The starting design was a 70-residue minibinder with three helices, two of which lay against a helix near the C-terminus of its target, a PilZ domain-containing protein from an unclassified Nitrospira.

Target sequence: MEVTVEHRKHQRYLVRFKSILSTDGVRLETGLVLDLSLGGCRLMSAIHVAPGIPIEIHIRPDQHSPIYIPSAVVCWIGGSAFGVQFKELPELETTTLTRLLWTLRS

Starting binder sequence: MTESERLIARLRHERRLLRRGEKSPSALAKAILRIFQEARRAGADTPAVQREISSLMDEGVETAVRLRAQ

The predicted pose of the binder on its target:
Amino acid sequence: MEVTVEHRKHQRYLVRFKSILSTDGVRLETGLVLDLSLGGCRLMSAIHVAPGIPIEIHIRPDQHSPIYIPSAVVCWIGGSAFGVQFKELPELETTTLTRLLWTLRS
Amino acid sequence: MTESERLIARLRHERRLLRRGEKSPSALAKAILRIFQEARRAGADTPAVQREISSLMDEGVETAVRLRAQ
């Protein structure tokens, strides 16, 4: 039985991970990951985005290997925060992200 | 058999599937998270269950790394 309070497929974890973001593969902006799941995350950043814009994300958790999200799409914007949905993560990135989420299970 | 022992047996079965190539590392990782949720709900998320999960997650990552290198 699913015990989540929301309609989302994946459990979300509150975090504060530094990140590096790019919408064009060239310019890099810093960001802060505010929550994280297997399917997406919420970010705070000065990067210019709009819903539907593809985005590349490097998540840099404290004391853990970086997580590369090569393909994500901006879903919504609220102030300086926005949400993204991860598109097809390769096997290694999925497995590594899942292990990170396992360490956050508290 | 305790609930914790039943869950460990399930985790060992998942390990066999991984080692036999019958389950991908990413599918394994997702299955393990579901097993953990079940353990929490049943009050069976003992240190033994957590150790088995952690060991299996590590093996899954190692398998994924090896597959990437091929």

Every structure and outcome described here is a computer prediction, and none comes from a binding experiment.

At one end of the target helix, the binder's Ser26 hydrogen-bonded to Glu91, while Ala64 and Arg68 rested against Leu92 and Arg68 formed a salt bridge with Glu93. In the middle, the binder's Ala29, Leu33, Met57 and Val61 covered the target's Thr95, Thr98 and Arg99, and Asp58 paired with that arginine. At the far end, the target's Trp102 was surrounded by the binder's Leu33, Phe36, Gln50, Ile53 and Met57 and hydrogen-bonded to Ser54. Gln50 also hydrogen-bonded to the target's Arg105. Each round changed the binder in the working design, meaning the best one so far, and was judged against it.

Round 1, Arg41→Pro + Ala64→Val + Arg68→Leu, scored far below the starting design. The variant could not be placed reliably on the target. Arg41 had made no steady contact, but proline lacks the backbone NH that a helix relies on. Valine added bulk beside the target's Leu92, and leucine could not replace Arg68's salt bridge to Glu93. Any of these could have contributed.

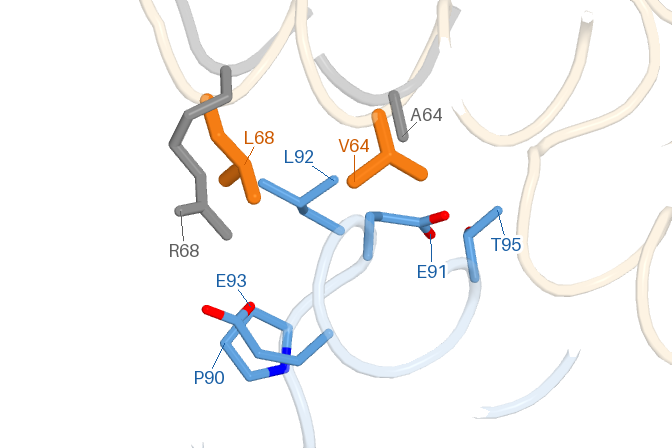
Arg68→Leu and Ala64→Val, laid onto the earlier pose near target Glu91, Leu92 and Glu93, with old side chains gray, new ones orange and target residues blue. Throughout, dashed lines are the polar contacts of just the one model drawn; the text counts only contacts that most of the models share.

Round 2 tried Arg68→Met alone, and it was predicted to be severely damaging. Again no dependable binding pose emerged. Methionine is long and flexible enough to imitate the part of arginine that lay against the target's Leu92, but it has no charge to offer Glu93. That points to the salt bridge as an important anchor, and its loss may have been enough to explain round 1.

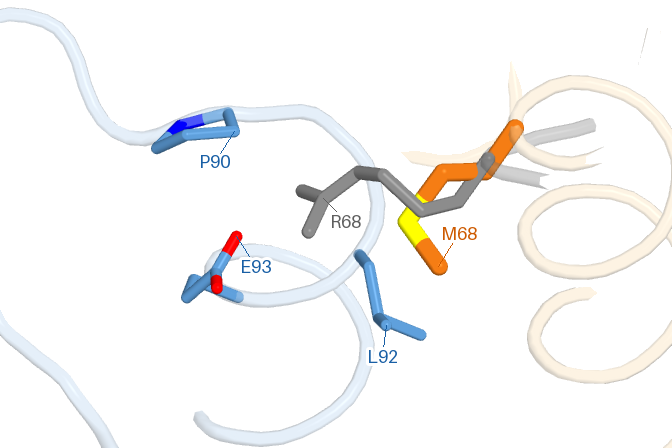
Arg68→Met beside target Pro90, Leu92 and Glu93.

In round 3, Ala29→Leu + Arg41→Leu + Ser54→Leu scored far below the working design, and its placement was uncertain. Ala29 had sat directly against the target's Thr98, where a leucine may not fit. Ser54 had hydrogen-bonded to Trp102, which a leucine side chain cannot do. Both are plausible costs, though neither was tested alone.

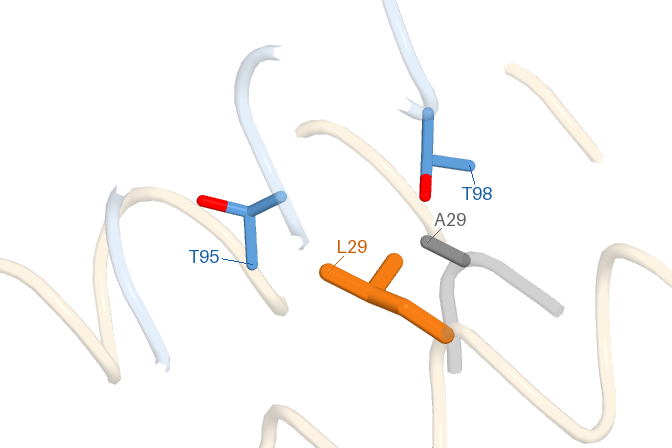
Ala29→Leu next to target Thr95 and Thr98.

Round 4, Ser24→Arg, was predicted to be strongly advantageous. From the loop before helix 2, the serine had only grazed the target's Glu91. The longer, positive arginine lay along that glutamate and formed a salt bridge with it, and the binder's Val61 gained contact with Thr96. Both acidic residues at this end of the target helix now had an arginine partner, which probably explains the gain. This variant became the working design.

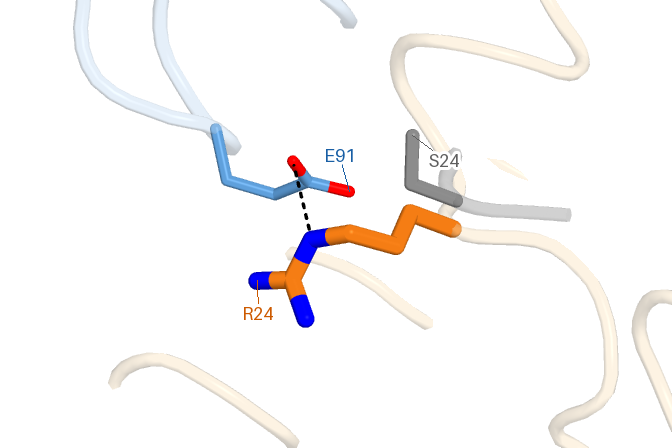
Ser24→Arg with target Glu91.

Ser26→Asn, in round 5, scored below the new working design. Serine had hydrogen-bonded to the target's Glu91 through both side chain and backbone. Asparagine still touched Glu91 and Thr94 and kept a backbone hydrogen bond to Thr95, but the bonds to Glu91 disappeared, as did Val61's contact with Thr96. The site seems to need serine's short reach, so being polar was not enough.

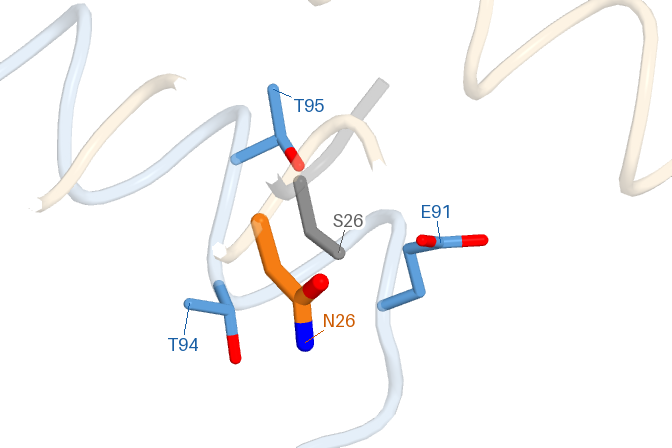
Ser26→Asn among target Glu91, Thr94 and Thr95.

Round 6 combined Pro25→Tyr + Gln50→Glu + Ile53→Tyr and was predicted to be very damaging. No trustworthy pose was found. Pro25 had brushed the target's Glu91 and Thr95, and Ile53 had lain against Trp102, so both tyrosines brought large rings into potentially tight spaces. Glutamate also put a charge where Gln50 had met Trp102 and Arg105. Crowding is a reasonable but unproven explanation.

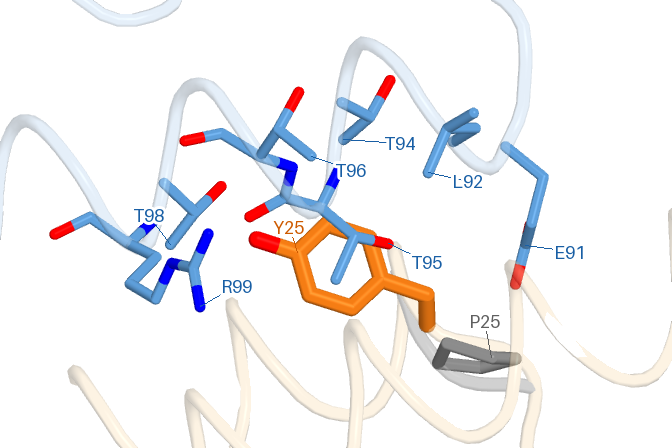
Pro25→Tyr, laid onto the earlier pose, near target Glu91, Thr94 and Thr95.

With Arg40→Leu in round 7, the design scored far below the working one. Arg40 had only skimmed the target's Arg105 and Ser106, and leucine made no lasting contact. The binder's Gln50 also lost its hydrogen bond to Arg105. These small differences do not account well for so large a drop.

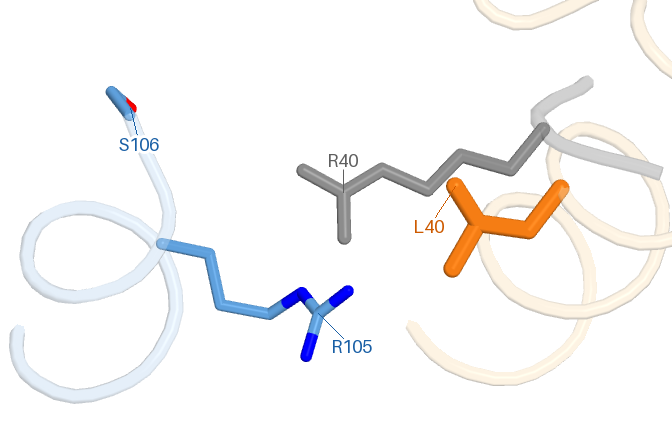
Arg40→Leu near target Arg105 and Ser106.

Round 8, Arg24→Glu + Lys30→Gln + Arg40→Val, was also predicted to be heavily damaging, and its binding mode was left unresolved. Glutamate at position 24 replaced the salt bridge to the target's Glu91 with a likely repulsion. Lys30 had made only glancing contact with Thr94 and Thr98. The charge reversal is an obvious suspect, but the variant also gave up Arg40, whose replacement had been costly on its own.

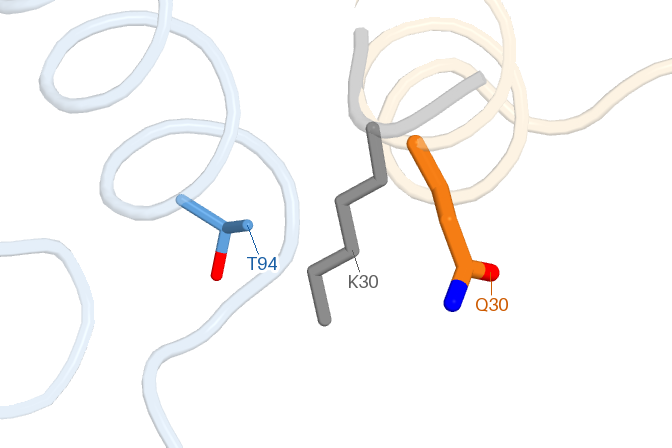
Lys30→Gln, laid onto the earlier pose, beside target Thr94.

Round 9, Ala9→Glu + Phe36→Gly + Ile53→Val, scored above the working design. Position 9, in helix 1, stayed out of contact. Phe36 had pressed against the target's Trp102 and Arg105, whereas glycine hardly reached Trp102, and the smaller Val53 still touched it. The binder's Gln50 lost its contacts with both residues, and Arg40 came close to the like-charged Arg105. However, Gln37 gained hydrogen bonds to the target's Gln11 and Tyr13.

Glycine usually destabilizes a helix, but here removing bulk may have let helix 2 settle against a further patch of the target. No single change could be credited, and all three were carried forward.

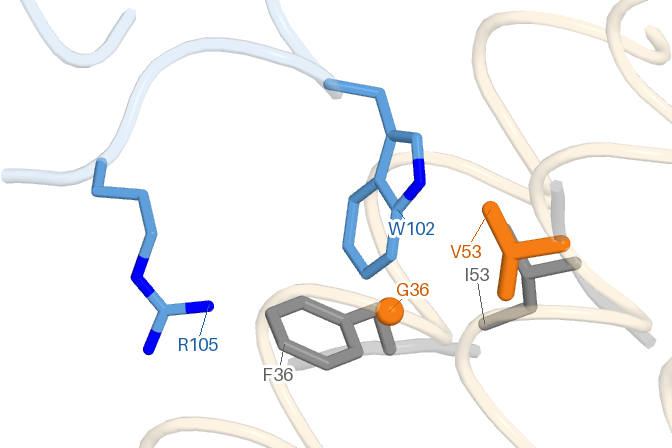
Phe36→Gly and Ile53→Val around target Trp102 and Arg105.

Ala27→Arg + Asp45→Leu + Gly60→Ala was predicted to be advantageous in round 10. In the loop between helices 2 and 3, Asp45 had been forming a salt bridge with the target's Arg105, and leucine traded it for nonpolar contact with Trp102. Arg27 made no steady contact, and Ala60, like the glycine, only grazed Thr95. Elsewhere, the binder's Lys30 reached the target's Leu38, and Arg40 was no longer close to Arg105. Better cover for the tryptophan or alanine's preference for helices could have helped, but they were not separated. This became the working design.

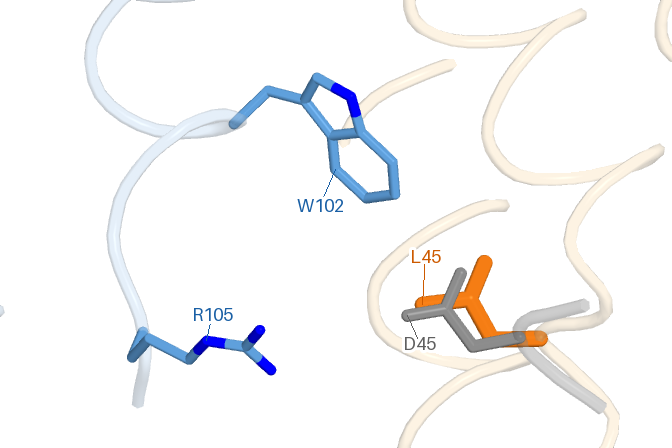
Asp45→Leu with target Trp102 and Arg105.

Round 11 introduced Lys30→His + Leu45→Phe + Gln50→Trp, which scored below the working design. Histidine kept the contact with the target's Leu38, added Thr94 and Thr98, and hydrogen-bonded to Thr98. Phe45 stayed against Trp102, and Trp50 met it more fully than glutamine had. The contacts do not explain the decline, and they show that touching more of the target need not improve a prediction.

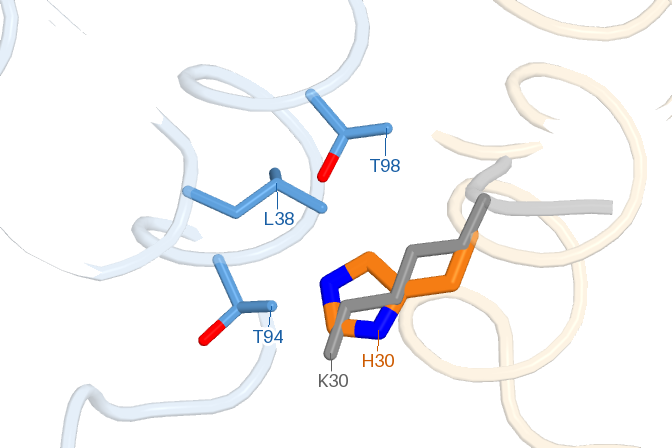
Lys30→His among target Leu38, Thr94 and Thr98.

For round 12, Leu45→Ile + Asp58→Met + Ala60→Asn, the prediction was of severe damage. Methionine lay against the target's Arg99 but could not reproduce Asp58's salt bridge. Ile45 nearly lost touch with Trp102, while Asn60 pressed against Thr95. The binder's Arg40 gained a hydrogen bond to the Trp102 backbone, and Val61 lost Thr96. Leaving Arg99 without its charged partner is a likely cost, though crowding at position 60 could have added to it.

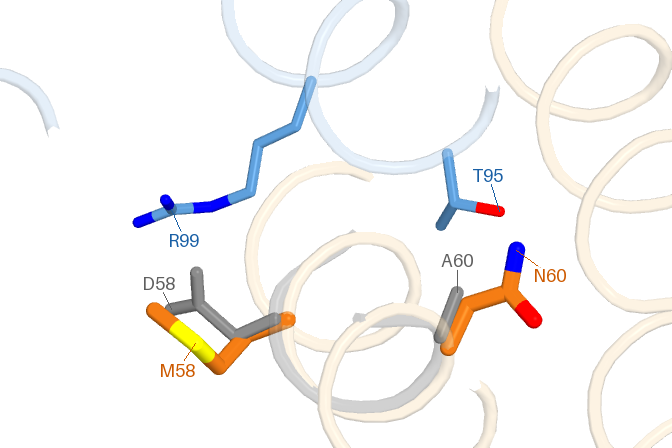
Asp58→Met and Ala60→Asn near target Arg99 and Thr95.

Arg24→Gly + Asp58→Ser + Ala64→Trp, in round 13, scored far below the working design and gave no reliable pose. It removed the side chains that paired with the target's Glu91 and Arg99, and put a very large ring where alanine had fitted against Leu92. The result is consistent with a need for those charges and for a small residue at 64, without ranking them.

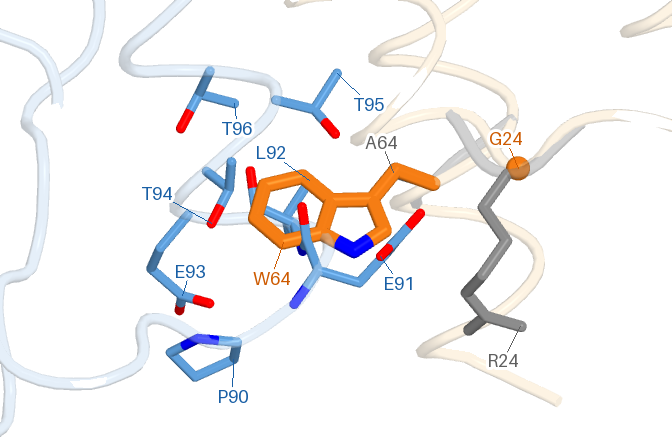
Ala64→Trp and Arg24→Gly, laid onto the earlier pose, around target Glu91, Leu92 and Thr95.

Round 14, Leu45→Val, was predicted to be tolerated, scoring about level with the working design. The shorter valine lost steady contact with the target's Trp102, but the binder's Gln50 moved against that residue and Arg40 hydrogen-bonded to its backbone. Neighbors apparently could compensate, so Leu45's own contact looks dispensable and may not explain round 10. The working design kept leucine.

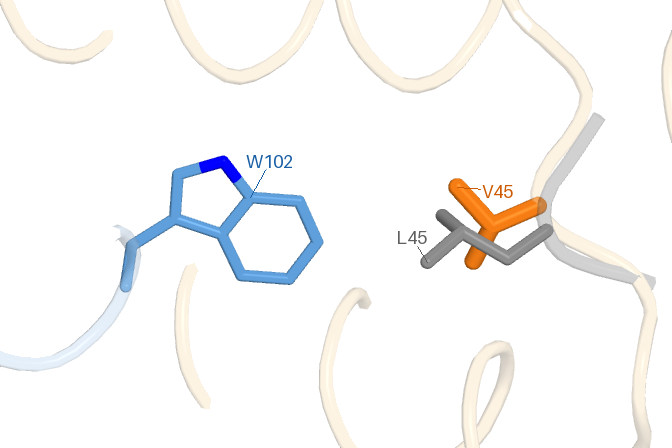
Leu45→Val near target Trp102.

In round 15, Leu7→Ile + Val53→Phe + Ala60→Leu was predicted to be highly damaging. Position 7 remained away from the target, Phe53 touched Trp102 as valine had, and Leu60 still only skimmed Thr95. Yet hydrogen bonds vanished across the interface: from the binder's Ser26 backbone to Thr95, from Gln37 to Tyr13, and from Ser54 to Trp102. Such scattered losses suggest that the added bulk shifted the helices out of position.

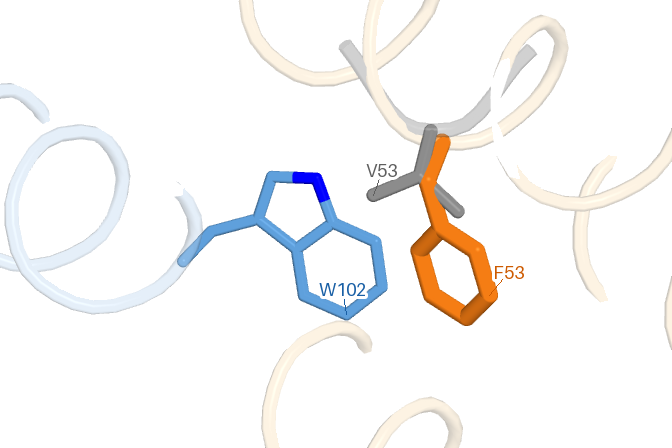
Val53→Phe against target Trp102.

Round 16, Arg24→Met + Ser54→Asp + Ala64→Met, scored far below the working design. Met24 still lay along the target's Glu91, but without a salt bridge. Asp54 preserved the hydrogen bond to Trp102, and Met64 spread from Leu92 onto Glu91 and Thr95. Meanwhile the binder's Ser26 lost its backbone bond to Glu91, Ala29 lost Thr95, and Val61 lost Thr96. As in round 2, methionine supplied contact without charge, and the larger residue at 64 may also have wedged the surfaces apart.

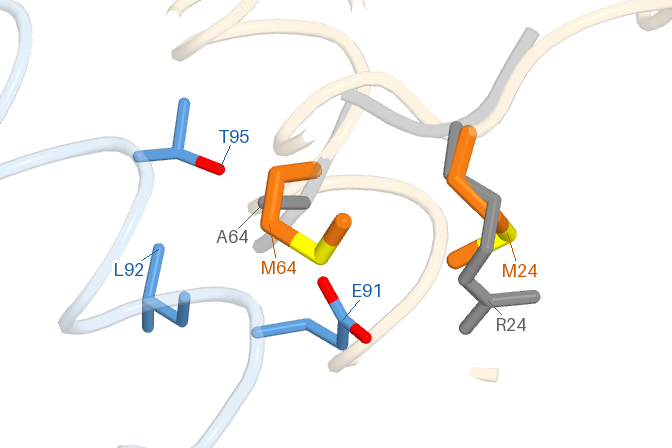
Ala64→Met and Arg24→Met beside target Glu91, Leu92 and Thr95.

The single change Gly36→Gln was predicted to be damaging in round 17. Where glycine had hardly touched the target's Trp102, glutamine hydrogen-bonded to it. However, the binder's Ser54 exchanged its own hydrogen bond to Trp102 for plain contact, Leu45 lost the tryptophan, and Gln37 lost its bond to Gln11. Arg40 again approached Arg105, and Ala64 gained contact with Thr95. The new bond seems to have displaced a better arrangement, supporting the idea that this position benefits from leaving room.

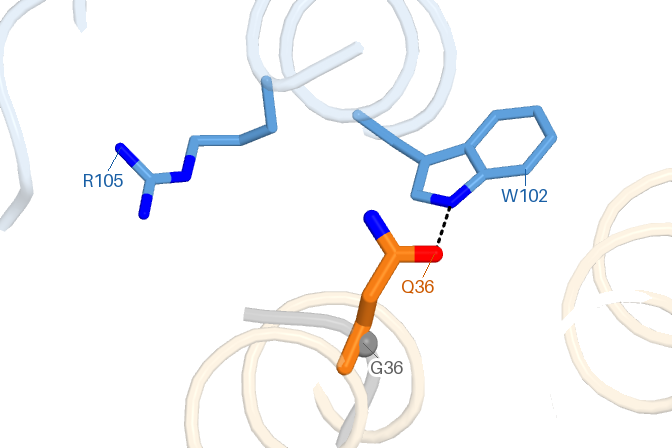
Gly36→Gln near target Trp102 and Arg105.

The best design overall was the one from round 10, carrying Ala9→Glu + Ser24→Arg + Ala27→Arg + Phe36→Gly + Asp45→Leu + Ile53→Val + Gly60→Ala. It scored far above the start, and its interface was predicted with confidence.

Final binder sequence: MTESERLIERLRHERRLLRRGEKRPSRLAKAILRIGQEARRAGALTPAVQREVSSLMDEAVETAVRLRAQ

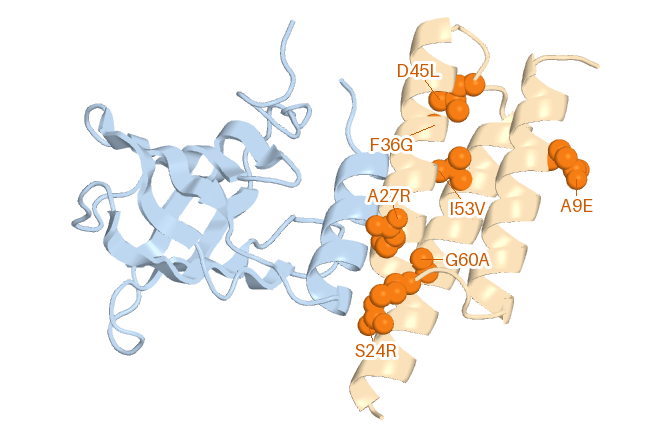
The whole final complex, with the target pale blue, the binder pale orange and side chains that differ from the start shown as orange spheres.

For this target, the predictions favor a binder that matches the charges along the helix running from Glu91 to Trp102. They call for arginine at binder positions 24 and 68, facing Glu91 and Glu93, and serine at 26 to hydrogen-bond to Glu91. Single changes support each of these. Aspartate at 58, facing Arg99, also appears favored, though it was only replaced alongside other changes.

Between these anchors, the favored design covers the target's Leu92, Thr95, Thr98 and Trp102 with nonpolar side chains: Ala29, Leu33, Val53, Met57, Val61, Ala64 and Val65. Ser54 hydrogen-bonds to Trp102, Gln37 reaches Gln11 and Tyr13, and glycine at 36 leaves room. Arg40 is worth keeping although its role is unclear, while position 45 accepts leucine or valine.

The predictions argue against swapping the salt bridges for nonpolar contact and against placing a negative charge opposite Glu91. More tentatively, they disfavor bulkier side chains at 29, 53, 60 and 64. Added contacts did not pay when they came at the expense of the existing charge pairs and hydrogen bonds.